# Reshaping a minibinder against an SRPBCC family protein

The target is an SRPBCC family protein from Actinomycetes, or possibly one domain of it.

Target sequence: MVNVVREFTVQADPAAVIDYLKDFSHAEQWDPGTVSCTRKDSGEIAVGSQWDNTSKMLGNETSLVYELVELRGDGVKFKGTNEQAVSYDIIDVTPAPEGSKIRYEADLTLKGAAKLADPVLKVYFEAKLAKEVVQELTRVLESL

Its site combines a helical stretch, from Ala113 to Lys128, with neighboring strand and loop residues, notably Met57 to Asn60. The binder is an 86-residue minibinder.

Starting binder: SILKANIRHLEEYQAYMKQFHKDTIAAYKRARAGRDELGLPVGTPAWRRRLKDLRDEITMSEITLRLIKDELADLRAELRAREAAQ

Modelled complex:
Amino acid sequence: MVNVVREFTVQADPAAVIDYLKDFSHAEQWDPGTVSCTRKDSGEIAVGSQWDNTSKMLGNETSLVYELVELRGDGVKFKGTNEQAVSYDIIDVTPAPEGSKIRYEADLTLKGAAKLADPVLKVYFEAKLAKEVVQELTRVLESL
Amino acid sequence: SILKANIRHLEEYQAYMKQFHKDTIAAYKRARAGRDELGLPVGTPAWRRRLKDLRDEITMSEITLRLIKDELADLRAELRAREAAQ
């Protein structure tokens, strides 16, 4: 399993942060690795809402279907699946003196022999993606 | 530094994966020839499953080696850039 956790603060109201993050199509704005993230259903975003996500990782495109599985006043949780992987994006948002404290956890579980890639993917996510995601999320959230 | 530690970790994993790939190919050849260490009878479902697992491991070790090579190139380029800026 690949697990990366980042904590950071943003100058944005917690409720506004949750309202923005619950729409996973916004990943196109804050995740440099996301090529597209398109809503599959319609209506208000709620637990069970889904997106088709296509992302690039080390020169390869990968597609997952993401589902909003938790929507709380202080966080959101997405589950992404395909034939080779289960992914979770778990985001907790708590009040801080000048805005919000965000805890972003990304979990990736590869199936079968694909697990041989775990050590290189761990380094990749820690060295590049988590840093770039924090920077882009901060920029977007503080411009709300 | 964390960057140097990650480079060394991936270099070690690369060496491990090269040996794993070589050993897995040898294991596949033995199993296909009926000389598998598990003693599975040739032509049985268990023997066919063993061969498939070995083929999957060969394929995934090759992919993993390409990923390691690409990530090492990125990390080494970053290390050079940091050292040039000092």

Initially, the binder's first helix touches target Leu116, Pro119, Val120 and Val123, while its second runs from target Ala113 past Leu58 to Lys128. All structures and outcomes here are computed, and none has been measured. Each round makes replacements in the incumbent, the best design so far.

## Round 1: D56Y, E57D and D74A

Once D56Y, E57D and D74A are introduced, the predicted interaction weakens greatly. The binder adopts a different pose, with its Tyr56 against target Pro32, Gly33 and Lys56, and its Asp57 paired with that lysine. Ala74 gives up the salt bridge to target Lys128. The new contacts apparently cannot replace the original arrangement, and the starting design stays.

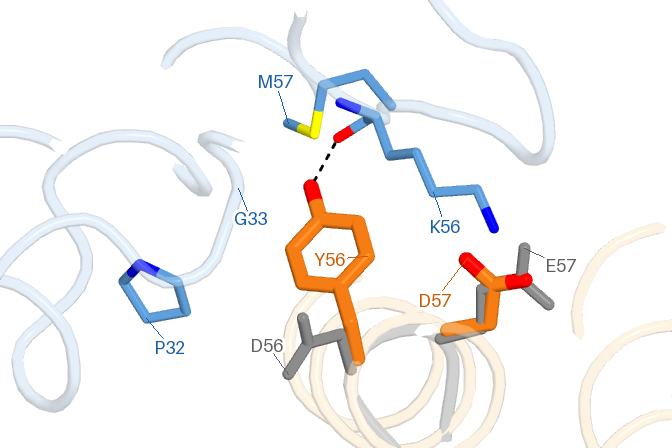
D56Y and E57D near target Pro32, Gly33 and Lys56, with the old binder laid onto the new pose (old side chains gray, new ones orange, target residues blue). Throughout, dashed lines are the polar contacts of just the one model drawn; the description keeps to bonds found in a majority of the models.

## Round 2: E57V, L67R and E71S

For the E57V, L67R and E71S variant, modelled binding is far worse, and no reliable pose emerges. Binder Leu67 had rested on target Leu58 and Val120, and Glu71 on Val120 and Tyr124. A charged arginine and a small serine plausibly suit this greasy surface poorly.

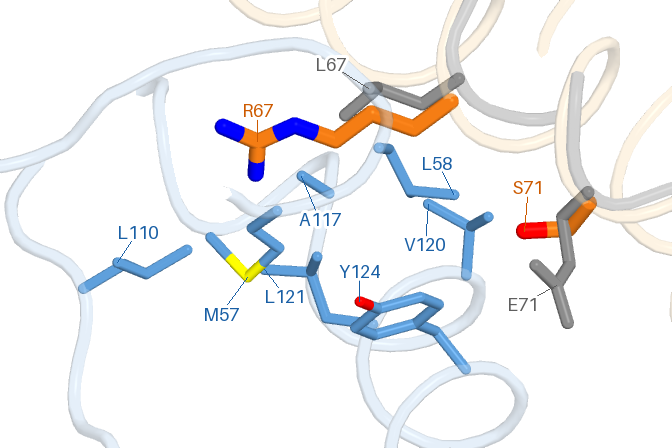
L67R and E71S laid onto the earlier pose, near target Leu58, Val120 and Tyr124.

## Round 3: E57Q and L67M

Relative to the incumbent, E57Q with L67M is predicted to bind better. Binder residue 57 still only grazes target Ala113 and Leu116. Met67 keeps leucine's contacts with target Leu58 and Val120 and adds Asn60 and Leu121, so its longer, flexible side chain is the likelier contributor. Both replacements carry forward.

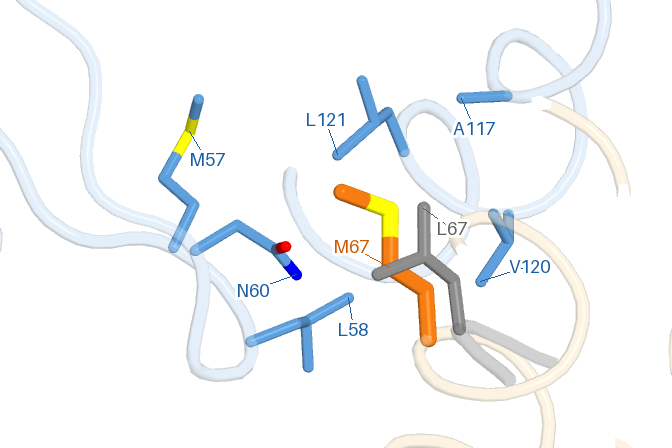
L67M among target Leu58, Asn60, Val120 and Leu121.

## Round 4: M60S and S61F

Within the binder, M60S and S61F sharply decrease predicted affinity, leaving no dependable pose. Binder Met60 had covered target Ala113 and Ala114, while Ser61 just brushed Leu116. Serine may leave the alanines uncovered, or phenylalanine may crowd the interface. Neither is kept.

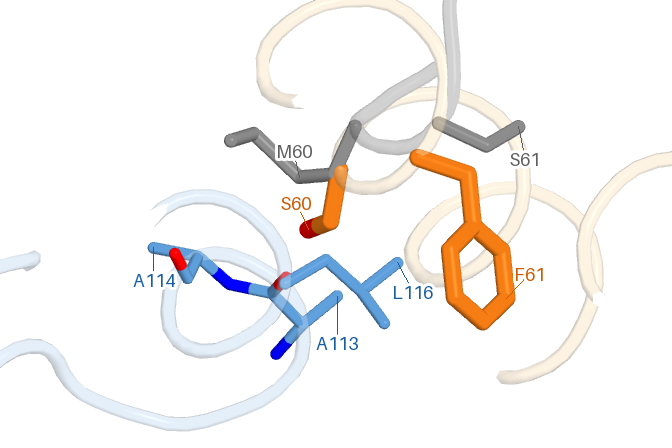
M60S and S61F laid onto the earlier pose, beside target Ala113, Ala114 and Leu116.

## Round 5: R32K, D70I and E71L

Once R32K, D70I and E71L are introduced, the computed interaction strengthens, and this variant becomes the incumbent. Binder residue 32 makes no lasting target contact either way. Ile70 takes over from aspartate against target Leu58, and Leu71 keeps glutamate's contacts with Leu58, Val123 and Tyr124, though not Val120. Trading acids for hydrocarbon probably lowers the cost of excluding water here.

Nearby, binder Tyr13 gains target Val120 and Ile63 gains Asn60, while Met67 leaves Val120 and Arg66 loses a hydrogen bond to Asn60.

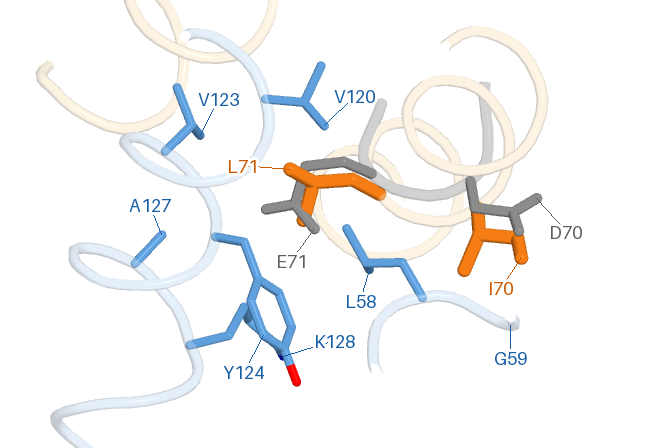
E71L and D70I beside target Leu58, Val123 and Tyr124.

## Round 6: N6Q and S61P

For the N6Q and S61P variant, predicted binding is worse. Binder Gln6 touches target Val123 as asparagine did, and Pro61 sits more firmly on Leu116, but Ile63 loses target Asn60. Proline lacks a backbone amide hydrogen and may distort the second helix. The incumbent stays.

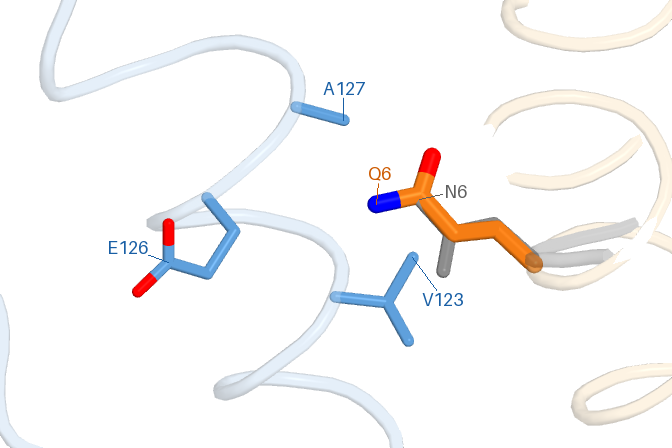
N6Q next to target Val123, Glu126 and Ala127.

## Round 7: L10V and I63V

Relative to the incumbent, L10V with I63V is expected to bind about the same. Binder Val10 keeps target Val123 but loses Val120, and Val63 scarcely reaches Asn60. Binder Leu71 picks up Val120, perhaps compensating. Like every tie, this leaves the incumbent in place.

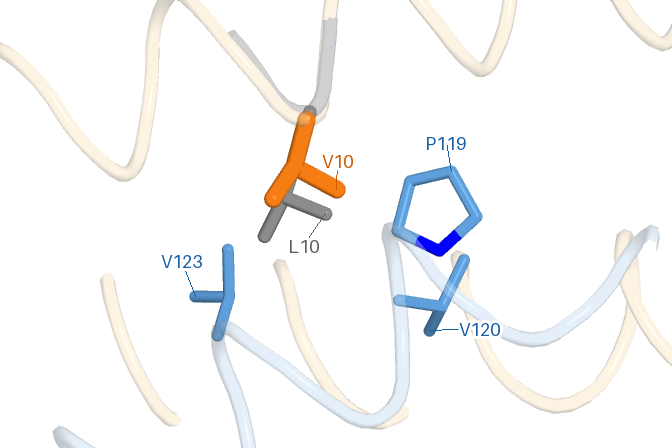
L10V facing target Pro119, Val120 and Val123.

## Round 8: I68R and L71F

Within the binder, I68R and L71F decrease computed affinity and are dropped. Arg68 still touches target Val120, and Phe71 adds target Lys128 to leucine's contacts. Binder His9 and Thr64 also gain contacts, while Leu10 loses target Val123. The broad ring may fit less comfortably, but the contacts alone do not explain the decline.

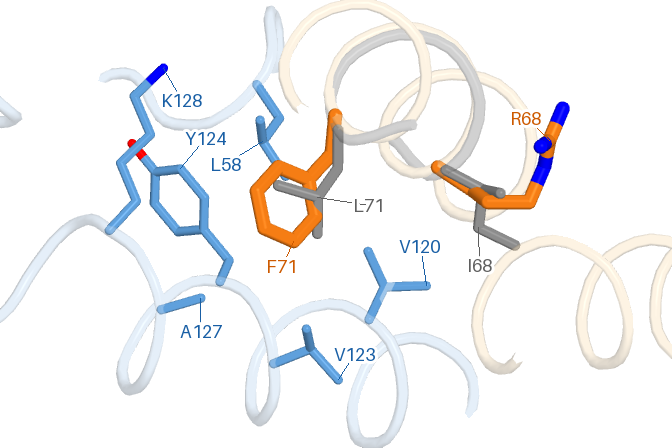
L71F and I68R near target Leu58, Val120, Tyr124 and Lys128.

## Round 9: R66G and L75I

Once R66G and L75I are introduced, the modelled interaction is essentially unaltered. Binder residue 66 loses its faint contact with target Gly59 and Asn60, residue 75 leaves Lys128 to graze Val123, and Ile63 slips off Asn60. These contacts seem dispensable.

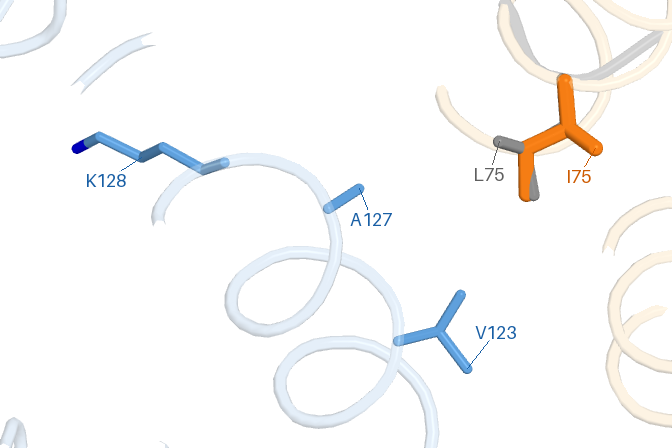
L75I near target Val123, Ala127 and Lys128.

## Round 10: R66A and L71R

For the R66A and L71R variant, predicted binding is far worse. Binder Arg71 retains target Leu58 and Tyr124 but loses Val123, while Ile63 and Met67 both leave target Asn60. Ala66 makes no steady contact. Since glycine was tolerated at 66, the likelier cause is the charge at 71, amid nonpolar neighbors.

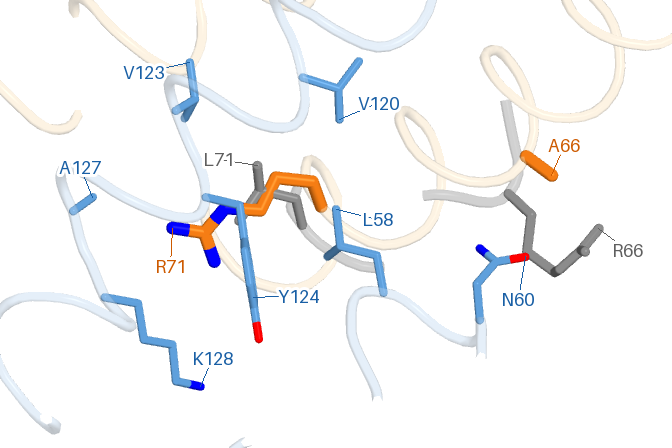
L71R and R66A near target Leu58, Asn60, Val123 and Tyr124.

## Round 11: Q57W, I70P and L71H

Relative to the incumbent, the combination of Q57W, I70P and L71H is predicted to bind far worse. Binder Trp57 settles on target Ala113, but Pro70 loses Leu58 and Ile63 loses Asn60. His71 touches the same target residues as leucine, with a more polar ring. That polarity, a proline-bent helix, or both could be responsible.

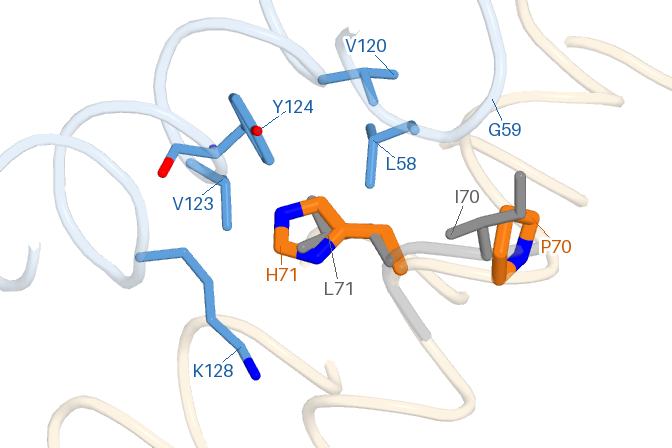
L71H and I70P beside target Leu58, Val123 and Tyr124.

## Round 12: F20H and I68K

Within the binder, F20H and I68K leave predicted affinity roughly unchanged. His20 still meets target Leu116, Lys68 still meets Val120, and binder Thr64 gains target Ala117. Lysine's hydrocarbon stem may stand in for isoleucine. Tolerance of this charge also points toward Phe71 as the trouble in round 8, without proving it.

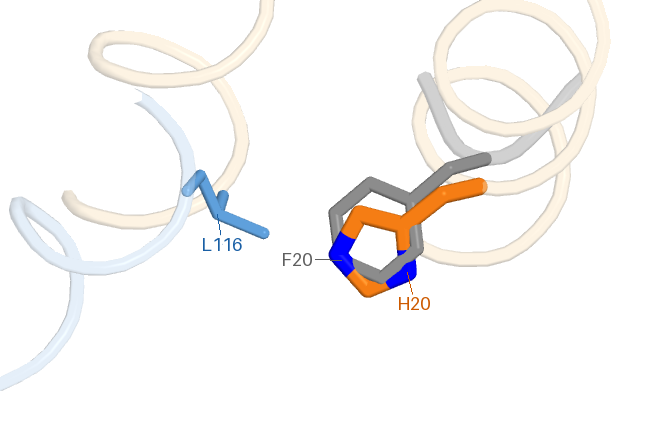
F20H against target Leu116.

## Round 13: F20Y, D56L and I70F

Once F20Y, D56L and I70F are introduced, the computed interaction stays about as strong. Binder Tyr20 keeps target Leu116, Leu56 rests on Ala113, and Phe70 spans Leu58 and Gly59. Binder Arg66 touches target Gly59 and hydrogen-bonds to Asn60. The extra contact brings no evident benefit.

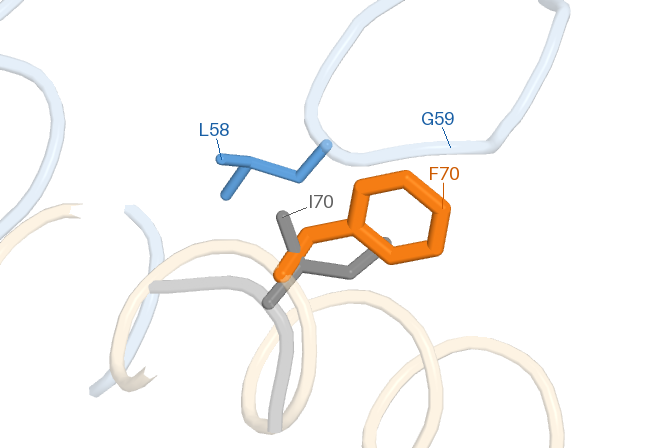
I70F beside target Leu58 and Gly59.

## Round 14: M60I and M67L

For the M60I and M67L variant, modelled binding is worse. Binder Ile60 keeps target Ala113 and Ala114 and adds Leu116, but Leu67 holds only Leu58, losing Asn60, as does Ile63. Together with round 3, this suggests that methionine's reach matters at 67, although the branched isoleucine at 60 may also cost something.

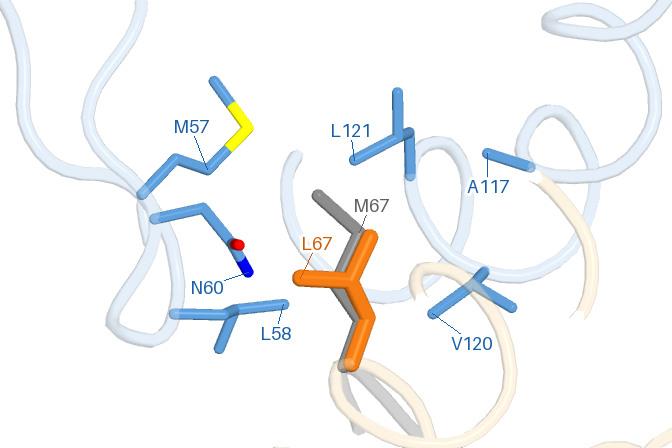
M67L among target Leu58, Asn60 and Val120.

## Round 15: I63V, L71N and L75A

Relative to the incumbent, the set I63V, L71N and L75A is expected to bind far worse, with no trustworthy pose. Binder Val63 was tolerated earlier, as was losing residue 75's contact with target Lys128. Suspicion therefore falls mainly on Asn71, short and polar where leucine covered target Leu58, Val123 and Tyr124.

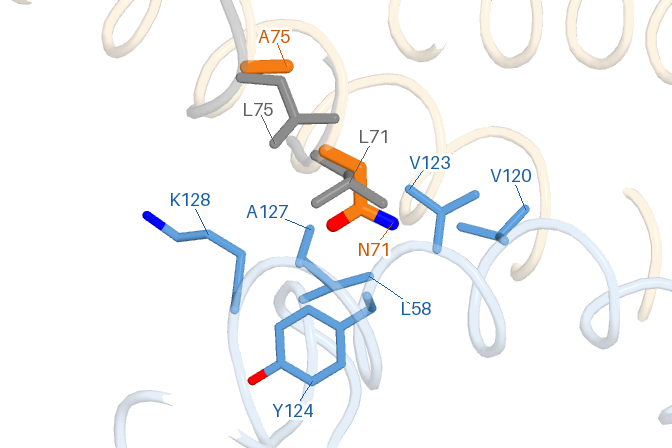
L71N and L75A laid onto the earlier pose, near target Leu58, Val123, Tyr124 and Lys128.

## Round 16: N6D and L75F

Within the binder, N6D and L75F make no clear difference to predicted affinity. Asp6 stays on target Val123, and Phe75 extends from Lys128 to Val123 and Ala127. Binder Asp74 regains its salt bridge with target Lys128, but such a pairing, probably exposed to water, may add little.

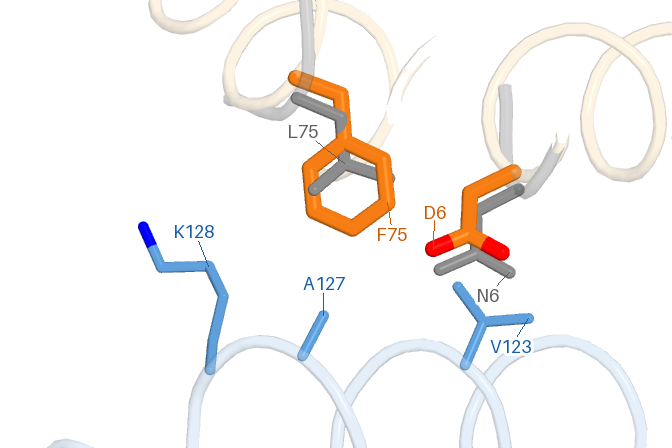
L75F and N6D near target Val123, Ala127 and Lys128.

## Round 17: L10I and I63L

Once L10I and I63L are introduced, the modelled interaction holds about steady. Binder Ile10 keeps target Val123 and, like valine before it, cedes Val120 to binder Leu71. Leu63 retains target Asn60, though Met67 loses it. Similar aliphatic side chains appear interchangeable at 10 and 63.

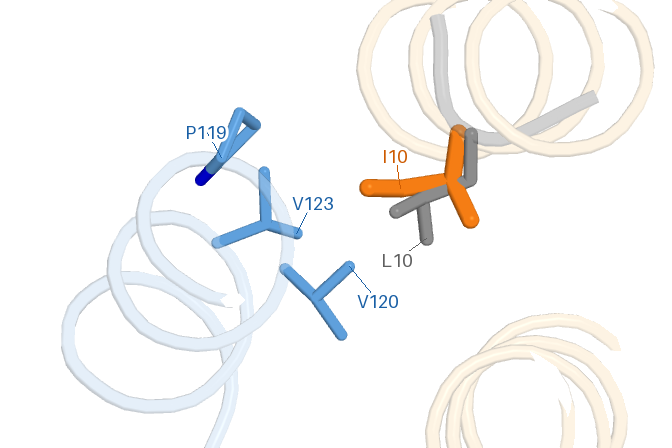
L10I facing target Pro119, Val120 and Val123.

## Round 18: H9F, Q57E and I70T

For the H9F, Q57E and I70T variant, predicted binding is about the same. Binder Phe9 newly touches target Pro119 and Val123, Glu57 remains marginal, Thr70 keeps target Leu58, and Asp74 pairs with target Lys128. Unless gains mask losses, this suggests that Met67 drove round 3 and that Leu71 mattered more than Ile70 in round 5.

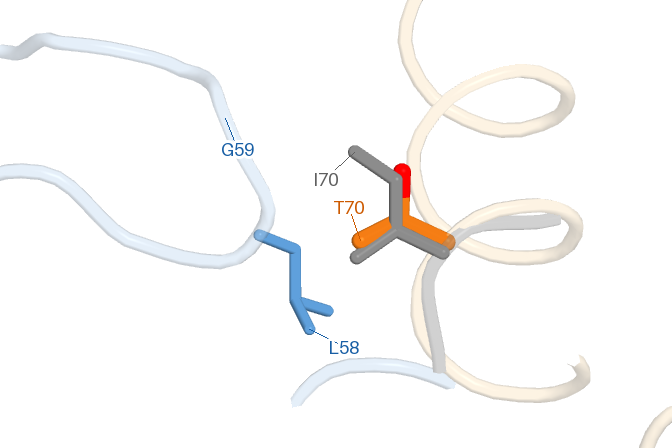
I70T beside target Leu58 and Gly59.

## What the target wants

The best design is the incumbent from round 5, carrying R32K, E57Q, L67M, D70I and E71L. It is predicted to bind far better than the start, with a confidently modelled interface.

Final binder: SILKANIRHLEEYQAYMKQFHKDTIAAYKRAKAGRDELGLPVGTPAWRRRLKDLRDQITMSEITLRMIKILLADLRAELRAREAAQ

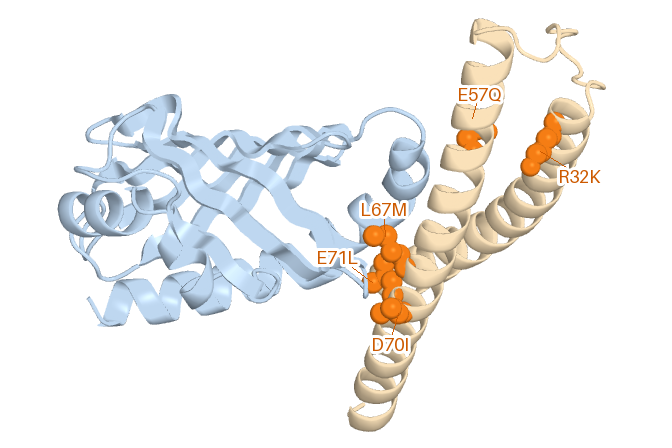
The final complex, with the target pale blue, the binder pale orange and side chains that differ from the start as orange spheres.

The predictions favor well-fitted nonpolar side chains along the binder's second helix: leucine at 71 against target Leu58, Val123 and Tyr124, methionine at 67 reaching Leu58 and Asn60, and methionine at 60 over Ala113 and Ala114. On the first helix, an aliphatic residue at 10 meets target Val123, while Tyr13 hydrogen-bonds to the backbone of target Leu116 and Met17 leans on that same leucine. Tyr13 and Met17 were never replaced, so their importance is untested.

Binder positions 20, 63, 68, 70 and 75 accept some variety, and added bulk at 20, 70 or 75 brings no predicted gain. The predictions disfavor polar, charged or aromatic residues at 71, arginine at 67, serine at 60 with phenylalanine at 61, and proline within the second helix. Because replacements always came in groups, these preferences remain inferences.